Designing a minibinder against a carboxymuconolactone decarboxylase-like protein

The surface in play is a patch of helix and loop near the N-terminus of the target, a carboxymuconolactone decarboxylase-like domain-containing protein. A 64-residue minibinder covers it with two helices. All structures and outcomes here are computed, and none is measured in a lab.

Target sequence: MAARIHPLPPTELSPEQSALYASITGGPRAAGPQHFALTAADGSLRGPFDAMLRSPAVGAAQQELGAAIRYRTRLDDRARELAILLVAARWSSGFEREAHEAVARAIGFDESELATLARQDVSGFSEDERLIGQTVIALLDGDLTDDEWAAASAALGEQGVFELTALVGYYSTLALQLRVFRVG

Starting binder: SERLARVTALYQEIMQEIYLFLKENLEDESEEGKEARARAVALMQEAVLAYNKFVEEEEEEEAQ

Predicted starting complex, target first:
């Protein structure tokens, strides 16, 4: 499929777009080892961050939510990446899968675990990780039954369930935007 | 490399300060405000170019 937008190099950015660009490249995503590059060789942002430049105000709020989900939740690293990879699998989002498989490998996921998640299957994971995965799958279907709510809230608390709903919504929004704009 | 990590940290600090300046001044419609934003955008572009060149040179040295 042909691209619908072209990456914007820094030389083409308005002041509002430059502020968003600077917030992303100066923010927590840029700290530490880069398992998946934030920018291309010409300096343009990659993936959903380039798309967000089309609405700097909305994009700024969206990327801040993403940073909170990545760095300021109670979810441990494995739970977070497991959840993200299930969203990517449900949407068939190649960009999100590639980026987050790189992060997952760095924190110890093996190839069998990654292949299983790509099939939306959590049966081979620990009891705690299966519960998170099953909750994410239900959220992707649009709700939790009373029994699912009881199990998820007992294990994660109201805060953890809220954070999973935000994670599912955010990464589903990214997957939709990547698809609609025909970004990588 | 330790050198790459240090320069990357400096770059991130510069980008954060540019972000804060632009955010605080986006609505200043005076001539001075518009000029200040244009200078900050130009500084950002120079920093990106300089950083990308540094990274490229580091990658070439590591490939030797």
């Amino acid at each position: 499929m042909a691209a619908r937008i072209h990456p914007l190099p820094p030389t083409e950015l308005s002041p509002e777009q430059s502020a968003l660009y600077a917030s992303i490249t100066g923010g927590p995503r840029a700290a530490g080892p880069q398992h998946f590059a934030l920018t291309a060789a010409d300096g343009s942002l990659r993936g959903p961050f380039d798309a967000m430049l089309r609405s700097p105000a909305v994009g700024a709020a969206q990327q801040e939510l993403g940073a909170a989900i990545r760095y300021r939740t109670r979810l441990d690293d494995r739970a977070r990446e497991l959840a993200i990879l299930l969203v990517a699998a449900r949407w068939s989002s190649g960009f999100e899968r590639e980026a987050h498989e790189a992060v997952a490998r760095a924190i110890g996921f093996d190839e069998s675990e990654l292949a299983t998640l790509a099939r939306q299957d959590v049966s081979g994971f620990s009891e705690d990780e299966r519960l998170i995965g099953q909750t994410v799958i239900a959220l992707l279907d649009g709700d939790l039954t009373d029994d699912e709510w009881a199990a998820a809230s007992a294990a994660l608390g109201e805060q953890g369930v809220f954070e999973l709903t935000a994670l599912v919504g955010y990464y589903s929004t990214l997957a939709l935007q990547l698809r609609v704009f025909r970004v990588g | 490399s330790e050198r790459l990590a240090r320069v990357t940290a400096l770059y991130q600090e510069i980008m954060q300060e540019i972000y804060l300046f632009l955010k605080e001044n986006l609505e200043d419609e005076s001539e001075e405000g518009k000029e200040a934003r244009a200078r900050a955008v130009a500084l950002m572009q120079e920093a990106v170019l300089a950083y990308n060149k540094f990274v490229e040179e580091e990658e070439e040295e590591e490939a030797q």

At the start, the binder's first helix lies along the target's Ser18 to Thr25 and reaches Ala30, while its second meets target Pro10, Thr11, Pro15, Ser18 and Tyr21. Every swap is in the binder, and each mutant is compared with the template, the best design so far.

Problem: What do Y11W and Q16E do in the first helix?

Solution: The mutant is expected to be a much weaker binder. Binder Tyr11 only grazes target Tyr21, and binder Gln16 grazes target Ala22 and Gly26. After the swaps, no reliable pose emerges. The larger ring or the new charge may be responsible, but such faint contacts cannot settle it.

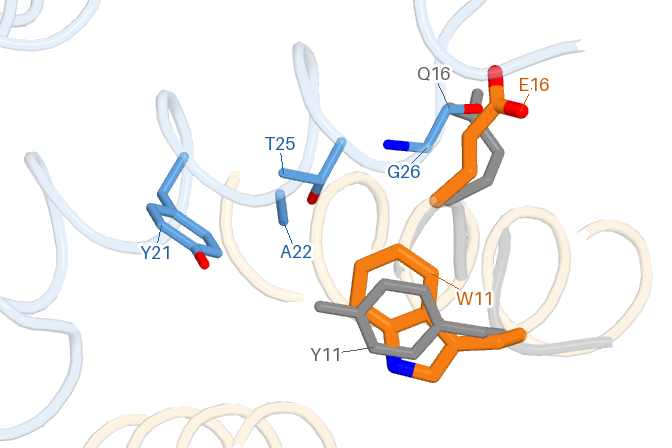
Y11W and Q16E are overlaid on the template's pose near target Tyr21, Ala22, Thr25 and Gly26, with old side chains gray, new ones orange and target residues blue. Only one of the repeated predictions is pictured each time, with dashes for its possible hydrogen bonds; the text follows the consensus of the predictions, so the two can differ.

Problem: How does R37K fare in the second helix?

Solution: It is predicted to boost binding and becomes the template. Arginine and lysine are both positive and both merely brush target Pro15, so the contacts leave the gain unexplained.

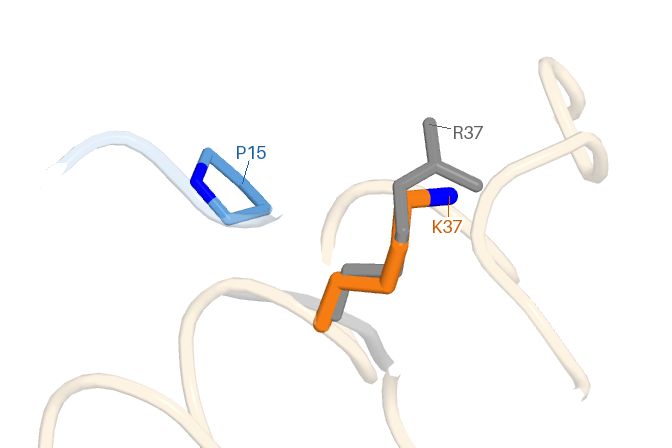
R37K is shown beside target Pro15.

Problem: What follows from M44S in the second helix?

Solution: A much weaker binder is expected. Binder Met44 rests against target Ser18 and Tyr21, and with serine the binder has no dependable placement. The short polar side chain probably leaves a gap in this arrangement.

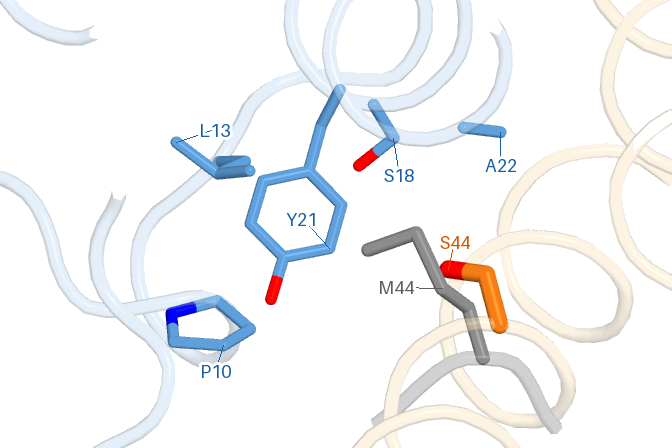
M44S is shown near target Ser18 and Tyr21.

Problem: What if M44S comes with N52Y, farther along that helix?

Solution: This pair is predicted to diminish binding sharply. Binder Asn52 skims target Ala41, Asp42 and Gly43 in the template, while the mutant's pose is uncertain. M44S has that effect alone, so this says little about the tyrosine.

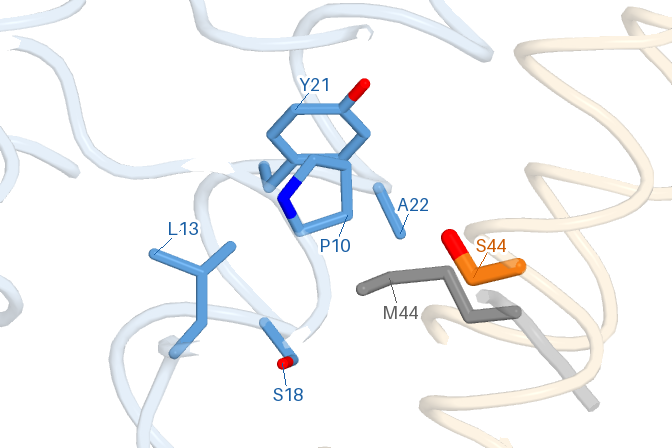
M44S is shown among target Pro10, Leu13, Ser18, Tyr21 and Ala22.

Problem: What if M44S comes with its neighbor, Q45S?

Solution: The mutant is expected to be a stronger binder, and both swaps enter the template. Binder Ser44 hydrogen-bonds to target Ser18. Binder Ser45 keeps contact with target Pro10 but gives up glutamine's bond to that residue's backbone and its contact with target Thr11.

The binder also shifts. Its Tyr11 now lies against target Thr25 and Gly26 and bonds to the Thr25 backbone, while its Gln12 leaves target Ala30 and its Met15 leaves target Tyr21. Shortening both neighbors may allow a fit that shortening one does not.

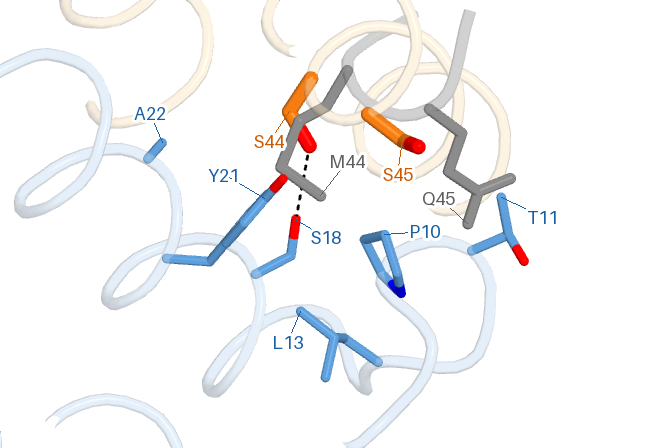
M44S and Q45S are shown near target Pro10, Thr11, Ser18 and Tyr21.

Problem: How does N52Y do alone on this template?

Solution: Predicted binding diminishes greatly. Binder Asn52 now hydrogen-bonds to target Thr39, which tyrosine hardly reaches, and the bond from binder Ser44 to target Ser18 also disappears. A compact amide seems better suited to this loop than a long ring.

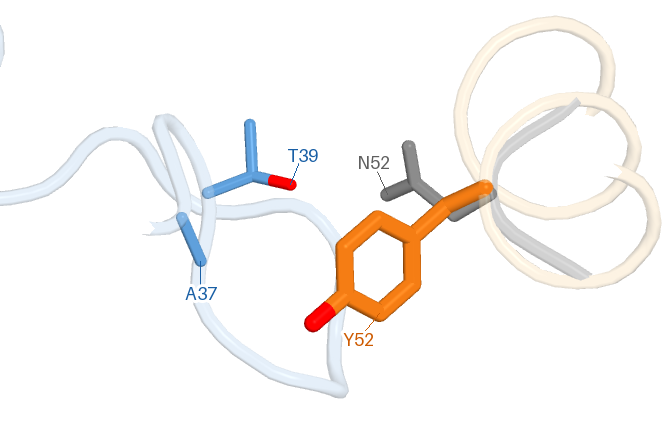
N52Y is shown near target Ala37 and Thr39.

Problem: What comes of S45Q with L49A, both in the second helix?

Solution: Together they are expected to make a far weaker binder. Binder Gln45 recovers its bond to the target's Pro10 backbone and its contact with Thr11, but alanine loses leucine's hold on target Asp42. The pose shifts, restoring some starting contacts and pulling binder Tyr11 off target Thr25 and Gly26. Either swap could be the cause, and a regained hydrogen bond does not guarantee a better interface.

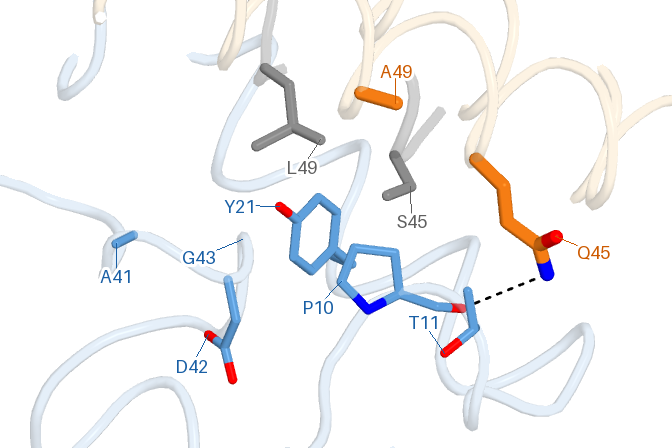
S45Q and L49A are shown near target Pro10, Thr11 and Asp42.

Problem: What about L20N in the first helix with V41I in the second?

Solution: The pair is predicted to boost binding and is carried forward. Binder position 20 has no lasting target contact with either side chain. Binder Ile41, one carbon larger than valine, keeps target Thr11 and Ser18 and adds Pro15. That nonpolar contact may help, though neither swap is tested alone. The bond from binder Ser44 to target Ser18 is lost, so it appears dispensable.

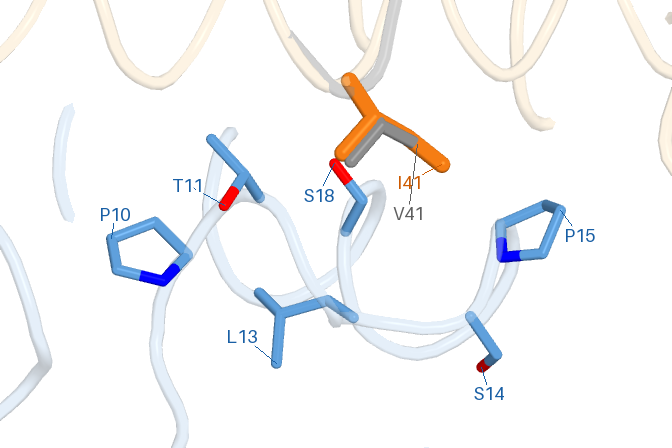
V41I is shown near target Thr11, Pro15 and Ser18.

Problem: How do S45M and N52D affect the second helix?

Solution: They are predicted to diminish binding steeply. In the template, binder Ser45 sits against target Pro10 and binder Asn52 bonds to target Thr39; the mutant has no convincing pose. Methionine may crowd the proline, or aspartate may be repelled by target Asp42.

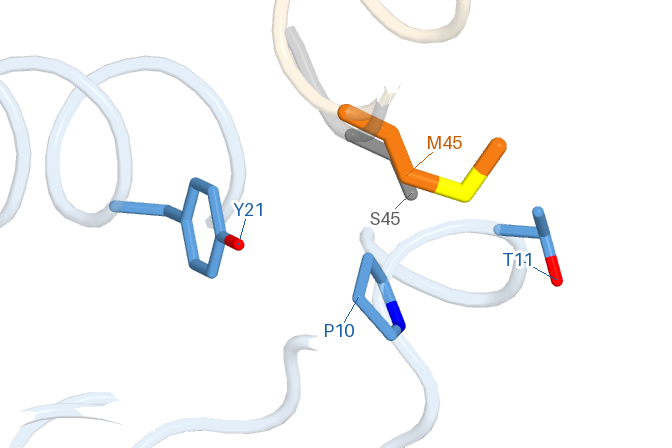
S45M is shown near target Pro10, Thr11 and Tyr21.

Problem: What happens with Q12M and M15L in the first helix?

Solution: The expected result is a much weaker binder. Binder Gln12 bonds to the target's Gly27 backbone, and binder Met15 covers target Ala22 and Gly26. The mutant cannot be placed reliably. Methionine lacks glutamine's hydrogen-bond donor and leucine is less pliable than methionine, so either swap might contribute.

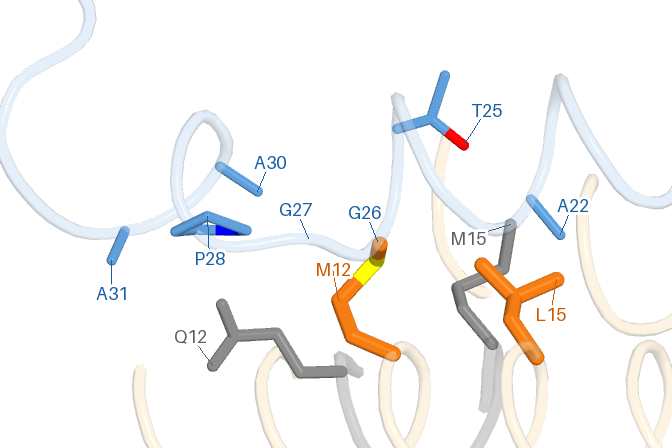
Q12M and M15L are overlaid on the template's pose near target Ala22, Gly26 and Gly27.

Problem: What does V48L do in the second helix?

Solution: It is predicted to diminish binding severely. Binder Val48 nestles against target Tyr21 and Thr25, whereas leucine yields no trustworthy pose. Both are hydrophobic, which suggests that size or shape is the constraint.

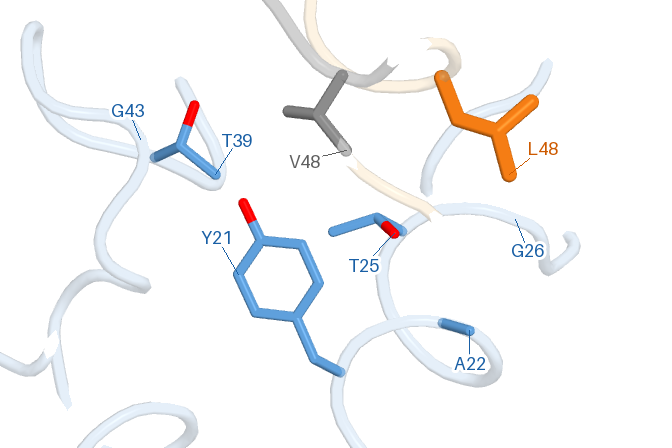
V48L is shown near target Tyr21 and Thr25.

Problem: How does Q12I fare in the first helix?

Solution: This mutant is expected to be a far weaker binder, and its placement is uncertain. Like methionine, isoleucine cannot supply binder Gln12's bond to the target's Gly27 backbone, so the position probably needs a polar group.

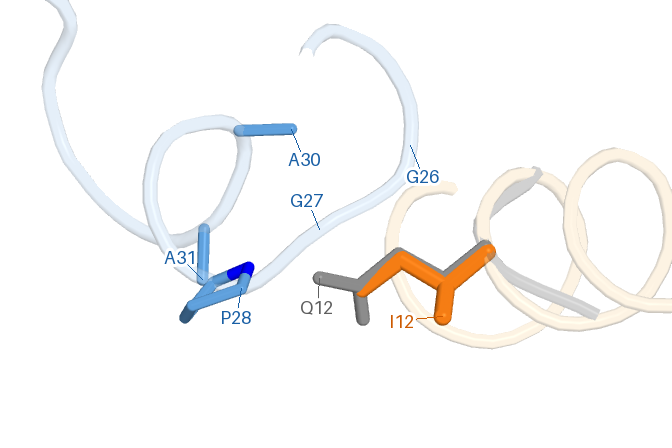
Q12I is overlaid on the template's pose near target Gly26, Gly27 and Pro28.

Problem: What results from K23L in the first helix and I41Y in the second?

Solution: Binding is predicted to diminish greatly. Binder Lys23 leans on target Ala19, and binder Ile41 fits against target Thr11, Pro15 and Ser18. With both replaced, no clear pose remains. Tyrosine may be too bulky, although losing the lysine could also matter.

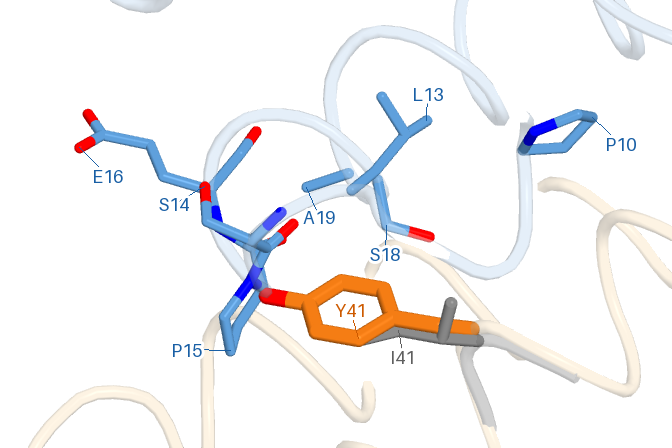
I41Y is overlaid on the template's pose near target Pro15 and Ser18.

Problem: What do Y11H and Y19I do along the first helix?

Solution: A much weaker binder is expected. Binder His11 keeps the bond to the target's Thr25 backbone but loses tyrosine's packing against Thr25 and Gly26. Binder Ile19 retains target Ser23 and trades Ala19 for Ala22. Binder Gln12 and Tyr51 lose their bonds to the backbone of target Gly27 and Ala30, respectively. New contacts with target Gly32 and Pro33 apparently fail to compensate.

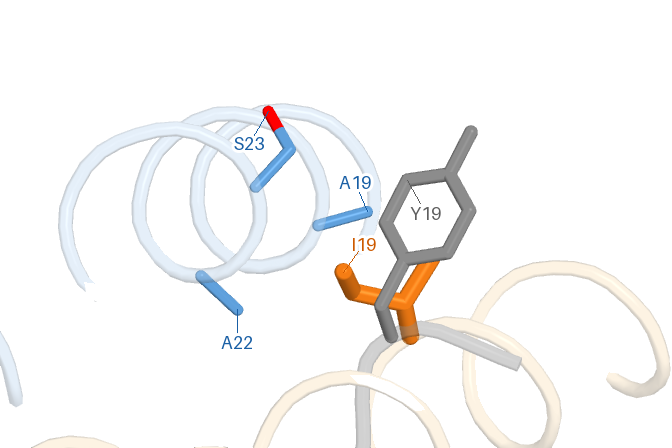
Y19I is shown near target Ala19, Ala22 and Ser23.

Problem: And Y19N with L22F, in the same helix?

Solution: These swaps are predicted to diminish binding substantially. Binder Asn19 keeps target Ser23 but loses Ala19, while binder Phe22 meets target Pro15, Ser18 and Ala19 just as leucine does. Binder Lys23 also leaves target Ala19, and binder Ile41 leaves target Pro15. Thinner coverage of the target helix may explain the drop, though the two swaps cannot be separated.

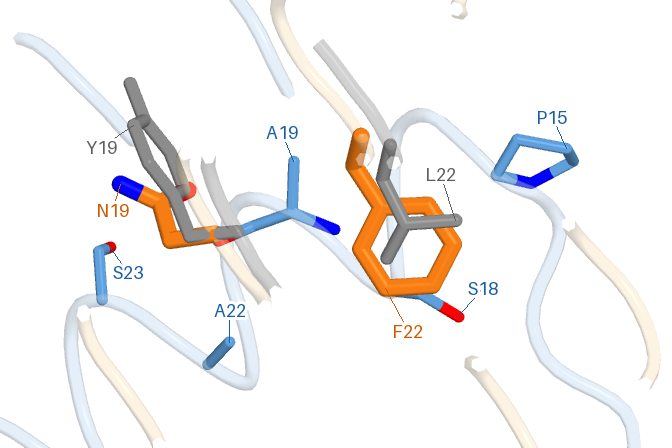
Y19N and L22F are shown near target Pro15, Ser18, Ala19, Ala22 and Ser23.

The best design carries L20N, R37K, V41I, M44S and Q45S. Its modelled interface is confident, and it is expected to be a much stronger binder than the start.

Final binder: SERLARVTALYQEIMQEIYNFLKENLEDESEEGKEAKARAIALSSEAVLAYNKFVEEEEEEEAQ

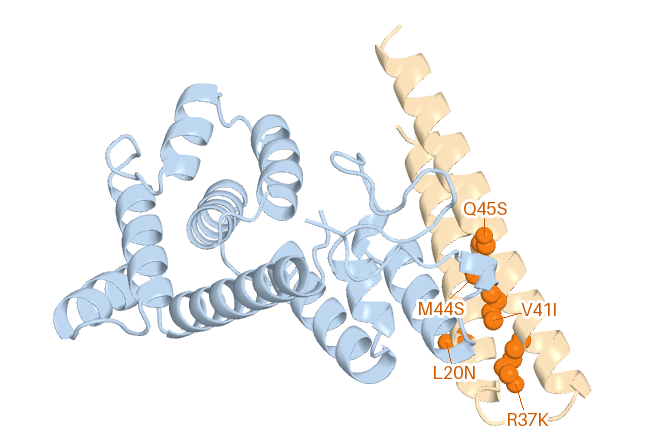
The whole final complex shows the target in pale blue, the binder in pale orange and the changed side chains as orange spheres.

For this target, the predictions favor close packing along its helix, flanked by hydrogen bonds. Binder Met15, Tyr19, Leu22, Lys23 and Leu26 cover the stretch from target Pro15 to Gly26, with medium-sized aliphatic Ile41 and compact Val48 alongside and Leu49 against target Asp42. Binder Tyr11, Gln12, Tyr51 and Asn52 offer polar groups to target Thr25, Gly27, Ala30 and Thr39, respectively. Serines at binder positions 44 and 45 are favored as a pair, and lysine is favored over arginine at 37.

The predictions disfavor a nonpolar side chain at binder position 12, leucine at 48, tyrosine at 52 and serine at 44 beside Gln45. More tentatively, since these swaps come only in pairs, they argue against replacing the tyrosines at 11 and 19 or adding bulk at 22, 41 and 45.